Engineer: How does the starting design, a 69-residue minibinder, sit on its target, a PhzF family phenazine biosynthesis protein from Actinomycetes?

Target: MLSFAAPPTRRTGELEEEYLEQVVAAFGIDRDQVLAHQWVDNGPGWAVVRLATAQEVLDLEPDLSRIPTAMVGAIGAYPPGSEHAFELRTFAPGAGVVEDPVCGSMNASVGQWMTGSGAAPTSYKVSQGARLGRAGDITITADSDGSVWVGGATTTCFRGTATL

Starting binder: DDDAELRVVLSRVPIPPELIGKTVTFEVQAFPGAASFRDAIVTLRDEDGNEALLVAIDPGSDPVPVRRQ

Structure prediction before any mutation:
């Protein structure tokens, strides 16, 4: 299994209320369903909201036309004892992508948030992509030095040679 | 690769000095279900097949270390 080190998060902190209200409206949920929210931006501008359950995340049918520049995810917990601790979904209309099946950069910054805040153990798995028919199976590991690593199986996309 | 011309501007990855003037093989990998280079893992191997670089990149971001488990 290959794992990459989570790059530094450039922006943290709670979302501005206006932006959060737009996200909640686009998600078609009530504001009180959002248990936590944070900037988790390590470059693309990611924000994330936490819902109570993985099923609430899976049930989302966002109207992204309401938030056409947003870069935002939703995370929710599976029942205790489940193989995966969380379901993650990533919506990137701001990059011209409705939903990213498996988003490594968001898993990285969310992993830093979840392990750093104590909301997750130092090792856990994330499921992503189910609404798109994908079986994203991500392993998050926080080392004793605080480093966070994002792992999973990989597929070779390109192979070649070059003279430097 | 005669099927396509890949014109990808990768992140600013410092080339190990020992590779200057040499032929390297490279490989780009992605996580399962991702069909883009946005979360790409890049491997460079020297002429002897030794792994000279193993990093993960996202366009517009600095590369990060990768480890095998």
């Amino acid at each position: 299994m290959l794992s990459f080190a989570a790059p530094p998060t450039r922006r943290t902190g709670e979302l501005e209320e206006e932006y959060l209200e737009q996200v909640v409206a686009a998600f078609g949920i009530d504001r009180d369903q959002v248990l936590a929210h944070q900037w988790v931006d390590n470059g693309p501008g990611w924000a994330v909201v936490r819902l109570a359950t993985a099923q609430e995340v899976l049930d989302l049918e966002p109207d992204l036309s309401r938030i056409p520049t947003a870069m935002v995810g939703a995370i929710g917990a599976y029942p205790p004892g489940s193989e995966h601790a969380f379901e993650l979904r990533t919506f990137a209309p701001g990059a011209g992508v409705v939903e990213d099946p498996v988003c490594g950069s968001m898993n990285a910054s969310v992993g830093q948030w979840m392990t750093g805040s104590g909301a997750a153990p130092t090792s856990y798995k994330v499921s992503q992509g189910a609404r798109l028919g994908r079986a994203g199976d991500i392993t998050i590991t926080a080392d004793s030095d605080g480093s966070v690593w994002v792992g999973g199986a990989t597929t070779t996309c390109f192979r070649g040679t070059a003279t430097l | 690769d005669d099927d396509a011309e890949l014109r990808v501007v990768l992140s600013r990855v410092p080339i190990p000095p020992e590779l200057i003037g040499k032929t390297v093989t490279f490989e780009v990998q992605a996580f399962p279900g991702a069909a883009s280079f946005r979360d790409a893992i890049v491997t460079l191997r020297d002429e002897d097949g030794n792994e000279a670089l193993l990093v993960a990149i996202d366009p517009g971001s600095d590369p990060v270390p990768v480890r095998r488990q």

Analyst: Every structure and binding outcome here is computed rather than measured. In the model, the binder's first strand, Thr23 to Phe31, pairs backbone to backbone with the target's C-terminal strand. Its fourth strand, Val64 to Gln69, pairs with the target's N-terminal strand. Side chains from these strands, the middle strands and the loops fill out the interface.

Engineer: The start is our first incumbent, the design to beat. Do the binder swaps Asp1→Asn and Arg67→Tyr improve predicted binding?

Analyst: No, they are predicted to make it far worse, so the incumbent stays. Binder Asp1 has no stable contact, while Arg67 pairs with the backbone of target Ser3, forms a salt bridge with Asp143 and lies against Trp149. The variant cannot be placed reliably on the target, so there are no new contacts to explain the loss, and neither swap can be blamed alone.

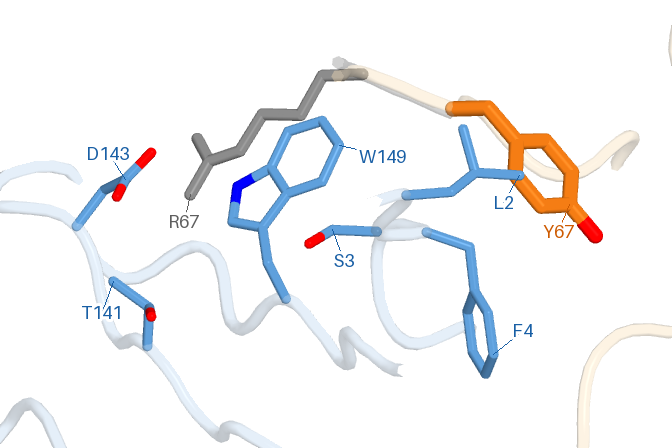
Arg67→Tyr near target Ser3, Asp143 and Trp149, with the old side chain gray, the new one orange and target residues blue. Dashes in these pictures mark polar contacts in a single prediction; the text counts only contacts that most of the models share.

Engineer: Would you expect Asp58→Leu to help the binder engage the target?

Analyst: Yes, it is expected to help a great deal, and this variant becomes the incumbent. The binder's loop aspartate only grazes target Ser105, whereas leucine rests against target Phe4 and Pro7. A nonpolar side chain probably suits those rings better than a carboxylate, which is costly to remove from water. Other contacts come and go, with binder Pro59 gaining target Pro44 and binder Pro65 losing target Trp149.

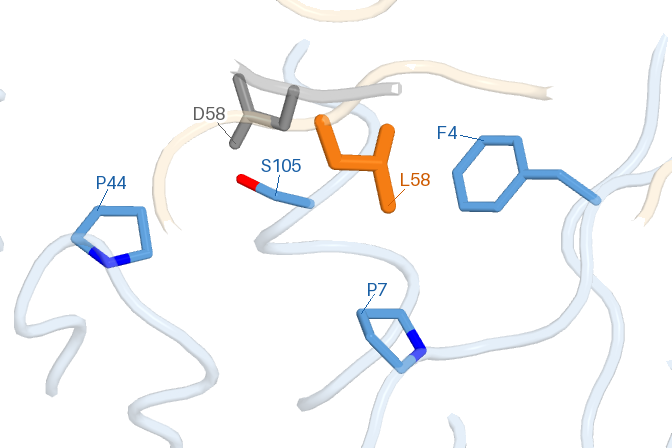
Asp58→Leu with target Phe4, Pro7, Pro44 and Ser105.

Engineer: Would the Val66→Lys variant be expected to bind less well than the incumbent?

Analyst: Yes, much weaker binding is predicted, and the swap is dropped. In the binder's fourth strand, Val66 nestles against target Leu2 and Phe4. With lysine, no dependable bound arrangement emerges. The likely cause is a charge landing on a hydrophobic patch, perhaps along with the loss of valine's preference for strands.

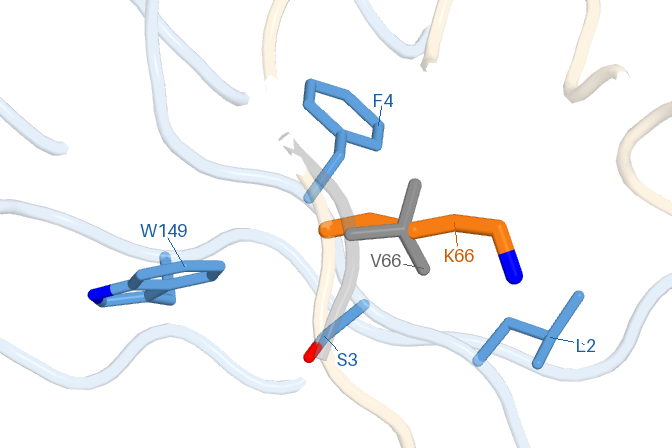
Val66→Lys with target Leu2, Ser3, Phe4 and Trp149.

Engineer: Is the binder predicted to bind better with Phe26→Ser and Phe37→Thr?

Analyst: No, it is predicted to bind about the same, so neither is kept. In the first strand, binder Phe26 covers target Phe158 and Gly160 through Ala162. Serine loses that packing but keeps the backbone pairing with Gly160 and adds a side-chain hydrogen bond to it. At loop position 37, both residues touch target Cys157. Binder Glu5, Leu6 and Val9 pick up contacts around target Phe158 and Gly160, which may compensate for the missing ring.

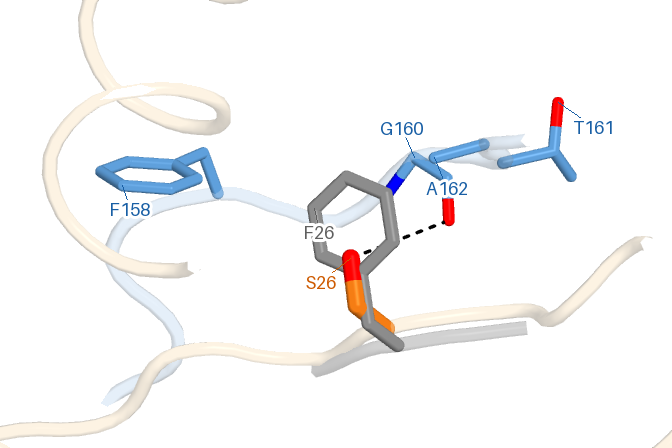
Phe26→Ser with target Phe158, Gly160, Thr161 and Ala162.

Engineer: After Thr23→Trp and Phe31→Ile, is the binder expected to attach better than before?

Analyst: No, it is modelled to attach far less well, and the incumbent stands. Binder Phe31 fills a pocket lined by target Phe4, Val102, Ile138, Val150, Gly151, Gly152 and Thr154; isoleucine reaches only Phe4. At the strand's other end, Trp23 trades a hydrogen bond to target Thr163 for packing against Ala162 and Thr163. The binder also shifts, losing loop contacts with target Ala153 and Arg134. An underfilled pocket is a plausible cause, though this step does not separate the swaps.

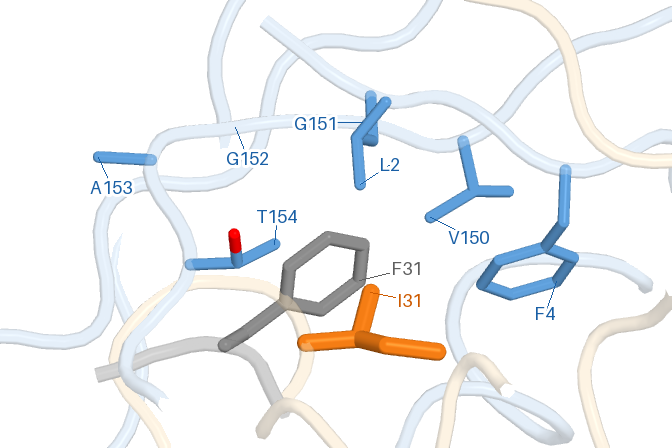
Phe31→Ile with target Leu2, Phe4 and Val150 through Thr154.

Engineer: Is Arg67→Val something I'd regret ordering, going by predicted binding?

Analyst: Not really; predicted binding is about unchanged, and arginine stays. Valine keeps the backbone pairing with target Ser3 and the contact with Trp149, but gives up the salt bridge to Asp143. That bridge therefore looks dispensable, and its loss alone is unlikely to explain the earlier step involving tyrosine.

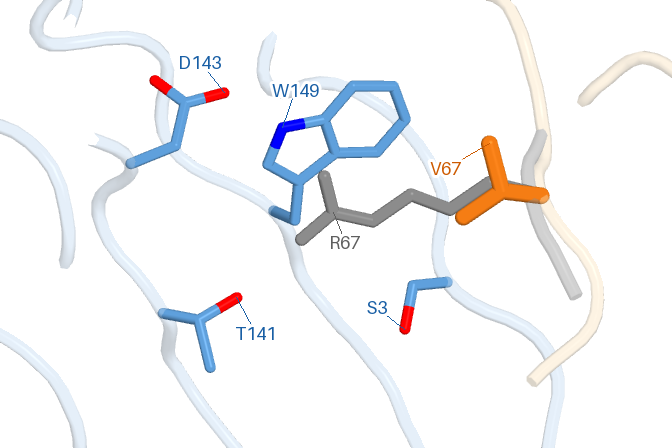
Arg67→Val with target Ser3, Thr141, Asp143 and Trp149.

Engineer: Do Phe31→Tyr and Ala56→Val improve modelled binding?

Analyst: No, they make computed binding far worse, and both are discarded. Binder Tyr31 hydrogen-bonds to the backbone of target Leu2 and retains Phe4, Gly152 and Thr154, but loses Val102, Ile138, Val150 and Gly151. Position 56, in the binder's third strand, touches target Phe4 either way, while binder Val66 loses its hold on that ring. The hydroxyl may suit the pocket poorly, or the larger valine may crowd its neighbors, or both.

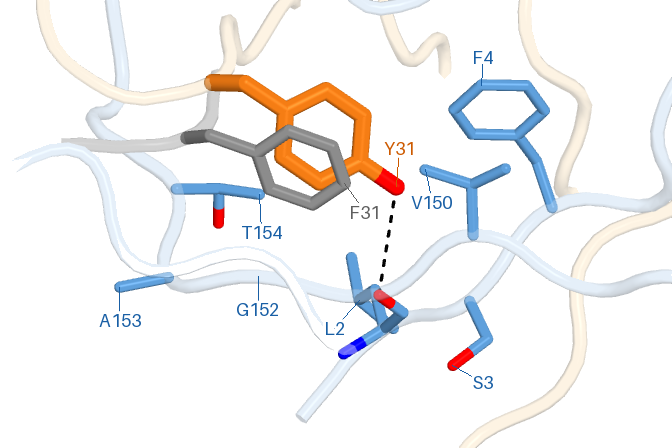
Phe31→Tyr with target Leu2, Phe4, Val150, Gly152 and Thr154.

Engineer: Would you expect Ile41→Leu and Gln69→Leu to help engagement?

Analyst: No, modelled engagement seems unaffected, so the incumbent remains. In the binder's second strand, leucine meets target Leu2 as isoleucine does. At the binder's C-terminus, Leu69 preserves both the backbone pairing and the packing with target Met1. The same contacts are simply made by different side chains.

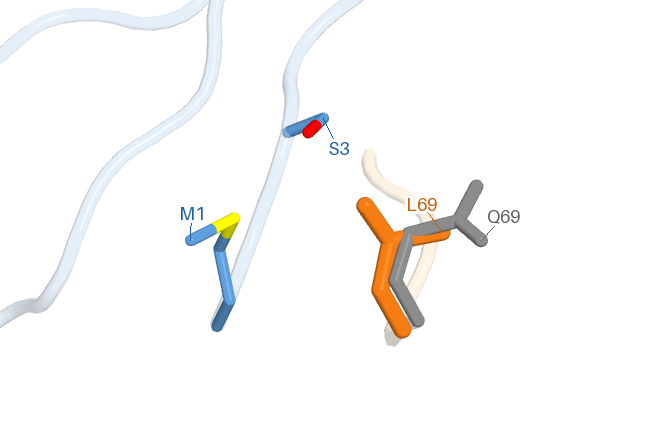
Gln69→Leu with target Met1 and Ser3.

Engineer: Is weaker binding expected from Pro59→Phe?

Analyst: No, comparable binding is predicted, and proline is retained. This binder loop residue lies against target Pro44 and Ser105. Phenylalanine keeps Pro44 and exchanges Ser105 for Trp46 and Met71. Those look like good partners for an aromatic ring, so the contacts do not explain the lack of gain.

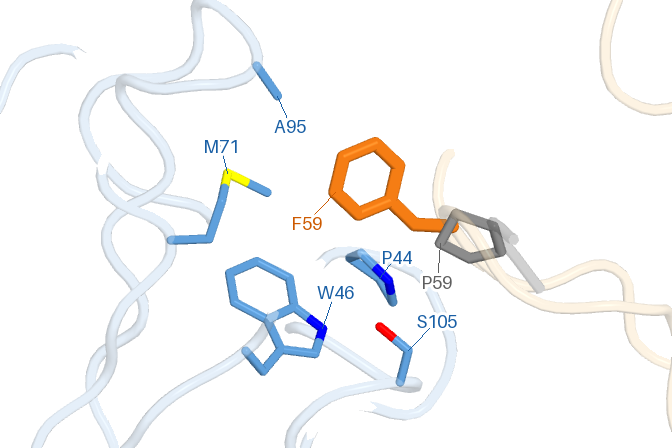
Pro59→Phe with target Pro44, Trp46, Met71 and Ser105.

Engineer: Is the binder modelled to bind better with Leu19→Trp?

Analyst: No, about the same in the prediction, and the swap is left behind. Leucine and tryptophan alike only brush target Leu164 from a binder loop. At this edge of the interface, extra bulk apparently finds little to bury itself against.

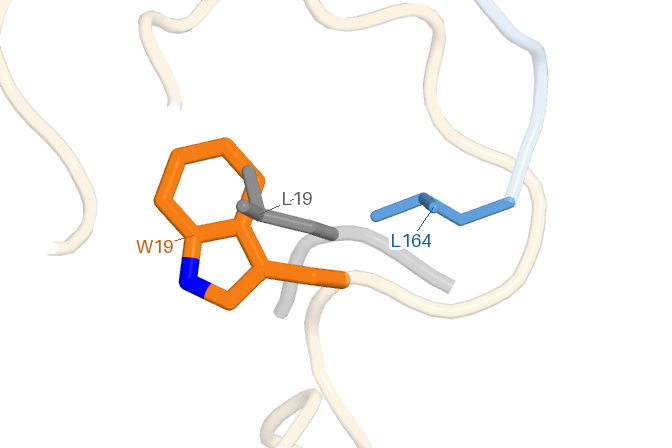
Leu19→Trp with target Leu164.

Engineer: Can you say whether the binder is expected to attach better after Ala35→Asp?

Analyst: Yes, it is predicted to attach better, and Asp35 joins Leu58 in the incumbent. The binder's loop alanine touches target Pro101. Aspartate keeps that contact and adds a salt bridge with target Arg134. Placing a negative charge beside that positive side chain is the likely source of the gain.

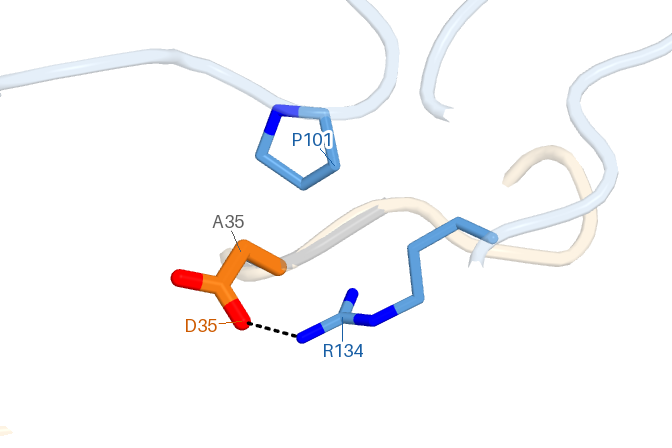
Ala35→Asp with target Pro101 and Arg134.

Engineer: Would I regret ordering Lys22→Gly with Arg68→Lys?

Analyst: Not really; computed binding is essentially unchanged, and neither carries forward. Binder loop residue 22 hydrogen-bonds to target Leu164 through its backbone, which glycine can also do. In the fourth strand, Lys68 leans on target Leu2 as arginine does, presumably because both have a long aliphatic stem.

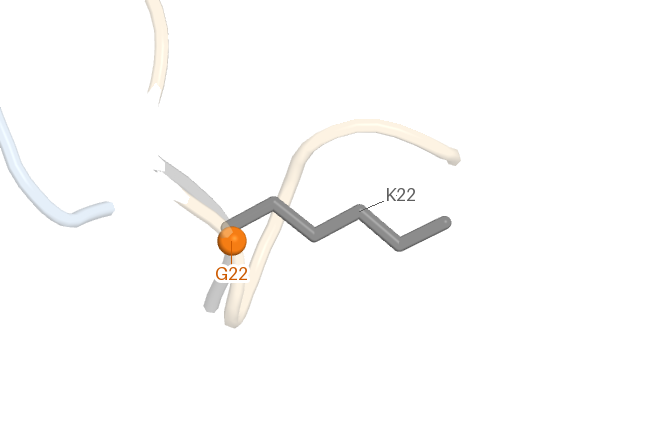
Lys22→Gly, with no target residue near enough to be drawn.

Engineer: Do Pro32→Lys and Phe37→Leu improve computed binding?

Analyst: Yes, predicted binding improves, and both loop swaps enter the incumbent. Binder Lys32 keeps proline's contact with target Ala153 and adds a backbone hydrogen bond to it, plausibly because lysine has the amide hydrogen that proline lacks. Binder Leu37 touches target Phe158 as well as Cys157, where phenylalanine meets only Cys157. Meanwhile, target Arg134 gains a hydrogen bond to the backbone of binder Ala34 and loses its salt bridge with Asp35. The credit belongs to the pair, since neither appears alone.

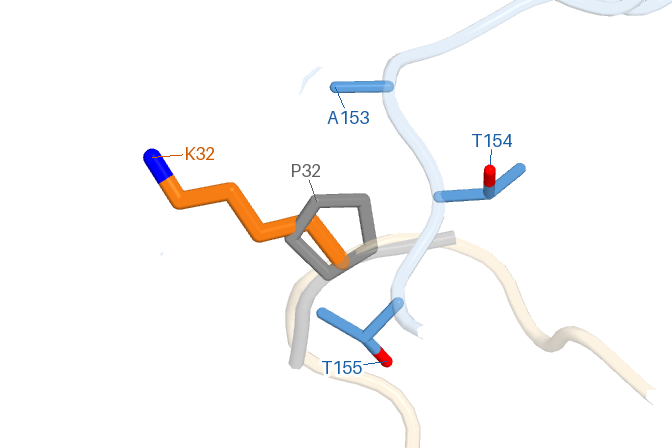
Pro32→Lys with target Ala153, Thr154 and Thr155.

Engineer: Would you expect Gln69→Phe to help the binder engage?

Analyst: No, engagement seems unaffected in the model, so glutamine stays. Both residues pair with the backbone of target Met1, and the ring also spreads over target Met1, Leu2, Ser3, Thr139 and Gly151. The added packing brings no clear benefit, perhaps because a chain end is too mobile to make much of it.

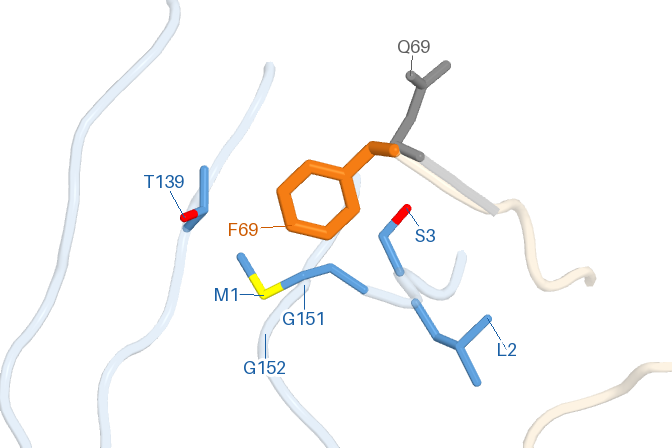
Gln69→Phe with target Met1, Leu2, Ser3, Thr139 and Gly151.

Engineer: Would the Val66→Arg variant be expected to bind less well than the incumbent?

Analyst: Yes, weaker binding is predicted, and valine is kept. Arginine still lies against target Leu2 and Phe4, though binder Ala34 loses its hydrogen bond to target Arg134. As with lysine, a long, charged side chain seems a poor substitute for a compact, nonpolar one on this patch.

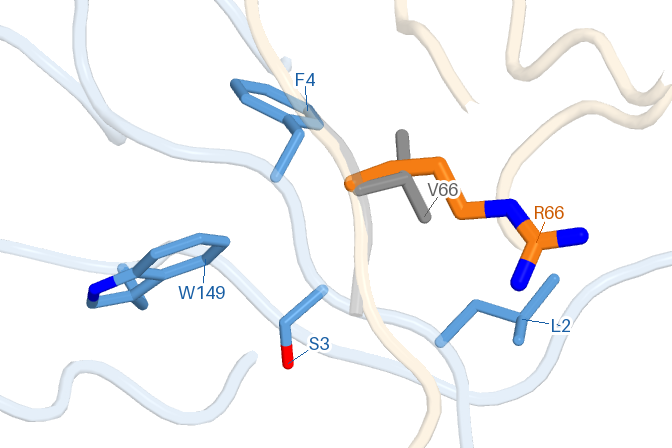
Val66→Arg with target Leu2, Ser3, Phe4 and Trp149.

Engineer: Is the binder predicted to bind better with Ala34→Ser?

Analyst: No, the prediction is about the same, and the incumbent holds. This binder loop position hydrogen-bonds to target Arg134 through its backbone with either residue, and the serine hydroxyl finds no new partner on the target.

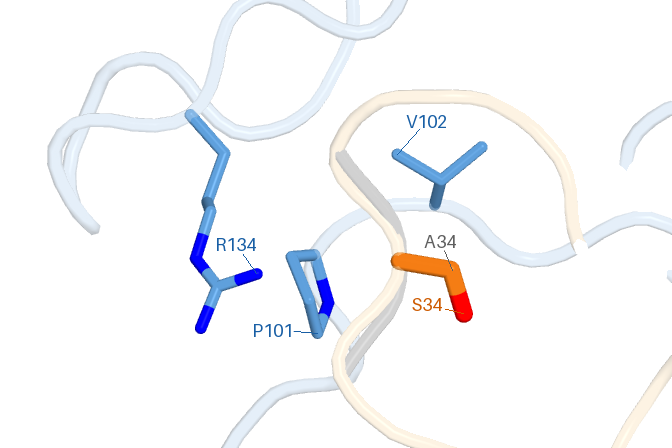
Ala34→Ser with target Pro101, Val102 and Arg134.

Engineer: After Thr25→Glu and Gln69→Arg, is it modelled to attach better than before?

Analyst: No, it is expected to attach about as before, so neither is adopted. In the first strand, binder Thr25 rests on target Thr161, while glutamate only skims Gly160 and Thr161. Binder Arg69 keeps the backbone pairing with target Met1. Binder Phe26 gains a contact with target Ala162, which may offset the looser packing next door.

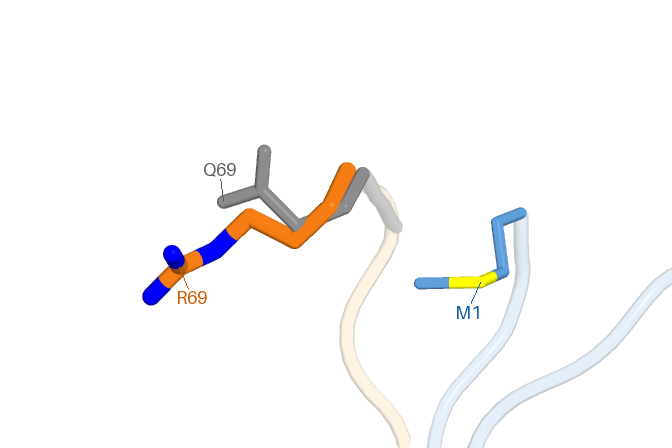
Gln69→Arg with target Met1.

Engineer: Which design ranks best overall?

Analyst: The one carrying Pro32→Lys, Ala35→Asp, Phe37→Leu and Asp58→Leu. It is predicted to bind far better than the start, and its interface is modelled with confidence.

Final binder: DDDAELRVVLSRVPIPPELIGKTVTFEVQAFKGADSLRDAIVTLRDEDGNEALLVAILPGSDPVPVRRQ

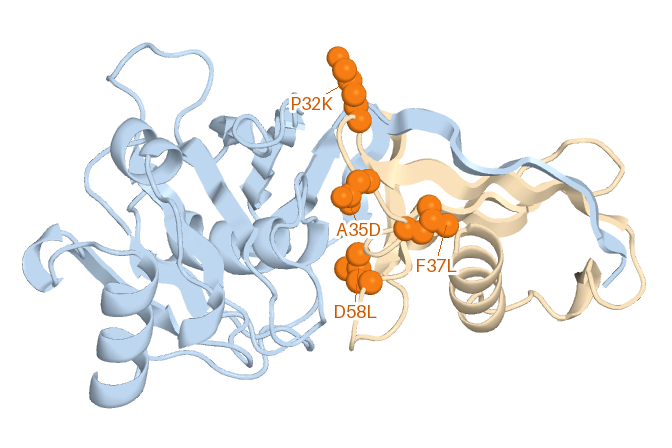
The whole final complex, with the target pale blue, the binder pale orange and side chains that differ from the start as orange spheres.

Engineer: So what does this target want from a binder?

Analyst: The predictions favor backbone pairing with both terminal strands of the target, supported by nonpolar side chains around target Leu2, Phe4 and Pro7. On the binder, that means leucine at 58, a compact hydrophobic residue such as valine at 66, and probably phenylalanine in the pocket at 31.

In the loop after the binder's first strand, they favor Lys32 and Leu37 together, offering a backbone hydrogen bond to target Ala153 and aliphatic packing on Cys157 and Phe158. They also favor aspartate at 35 when it arrives, although in the final model it lacks its salt bridge and sits near the like charge of target Asp100, so its continued value is uncertain.

Binder positions 22, 34 and 69 bond through the backbone and tolerate the swaps tried, while larger aromatic residues at 19, 59 and 69 bring no predicted gain. The predictions argue against a long, positive side chain at 66 or a return to aspartate at 58. They also suggest avoiding isoleucine or tyrosine at 31 and tyrosine at 67, though each of those appears only alongside another swap.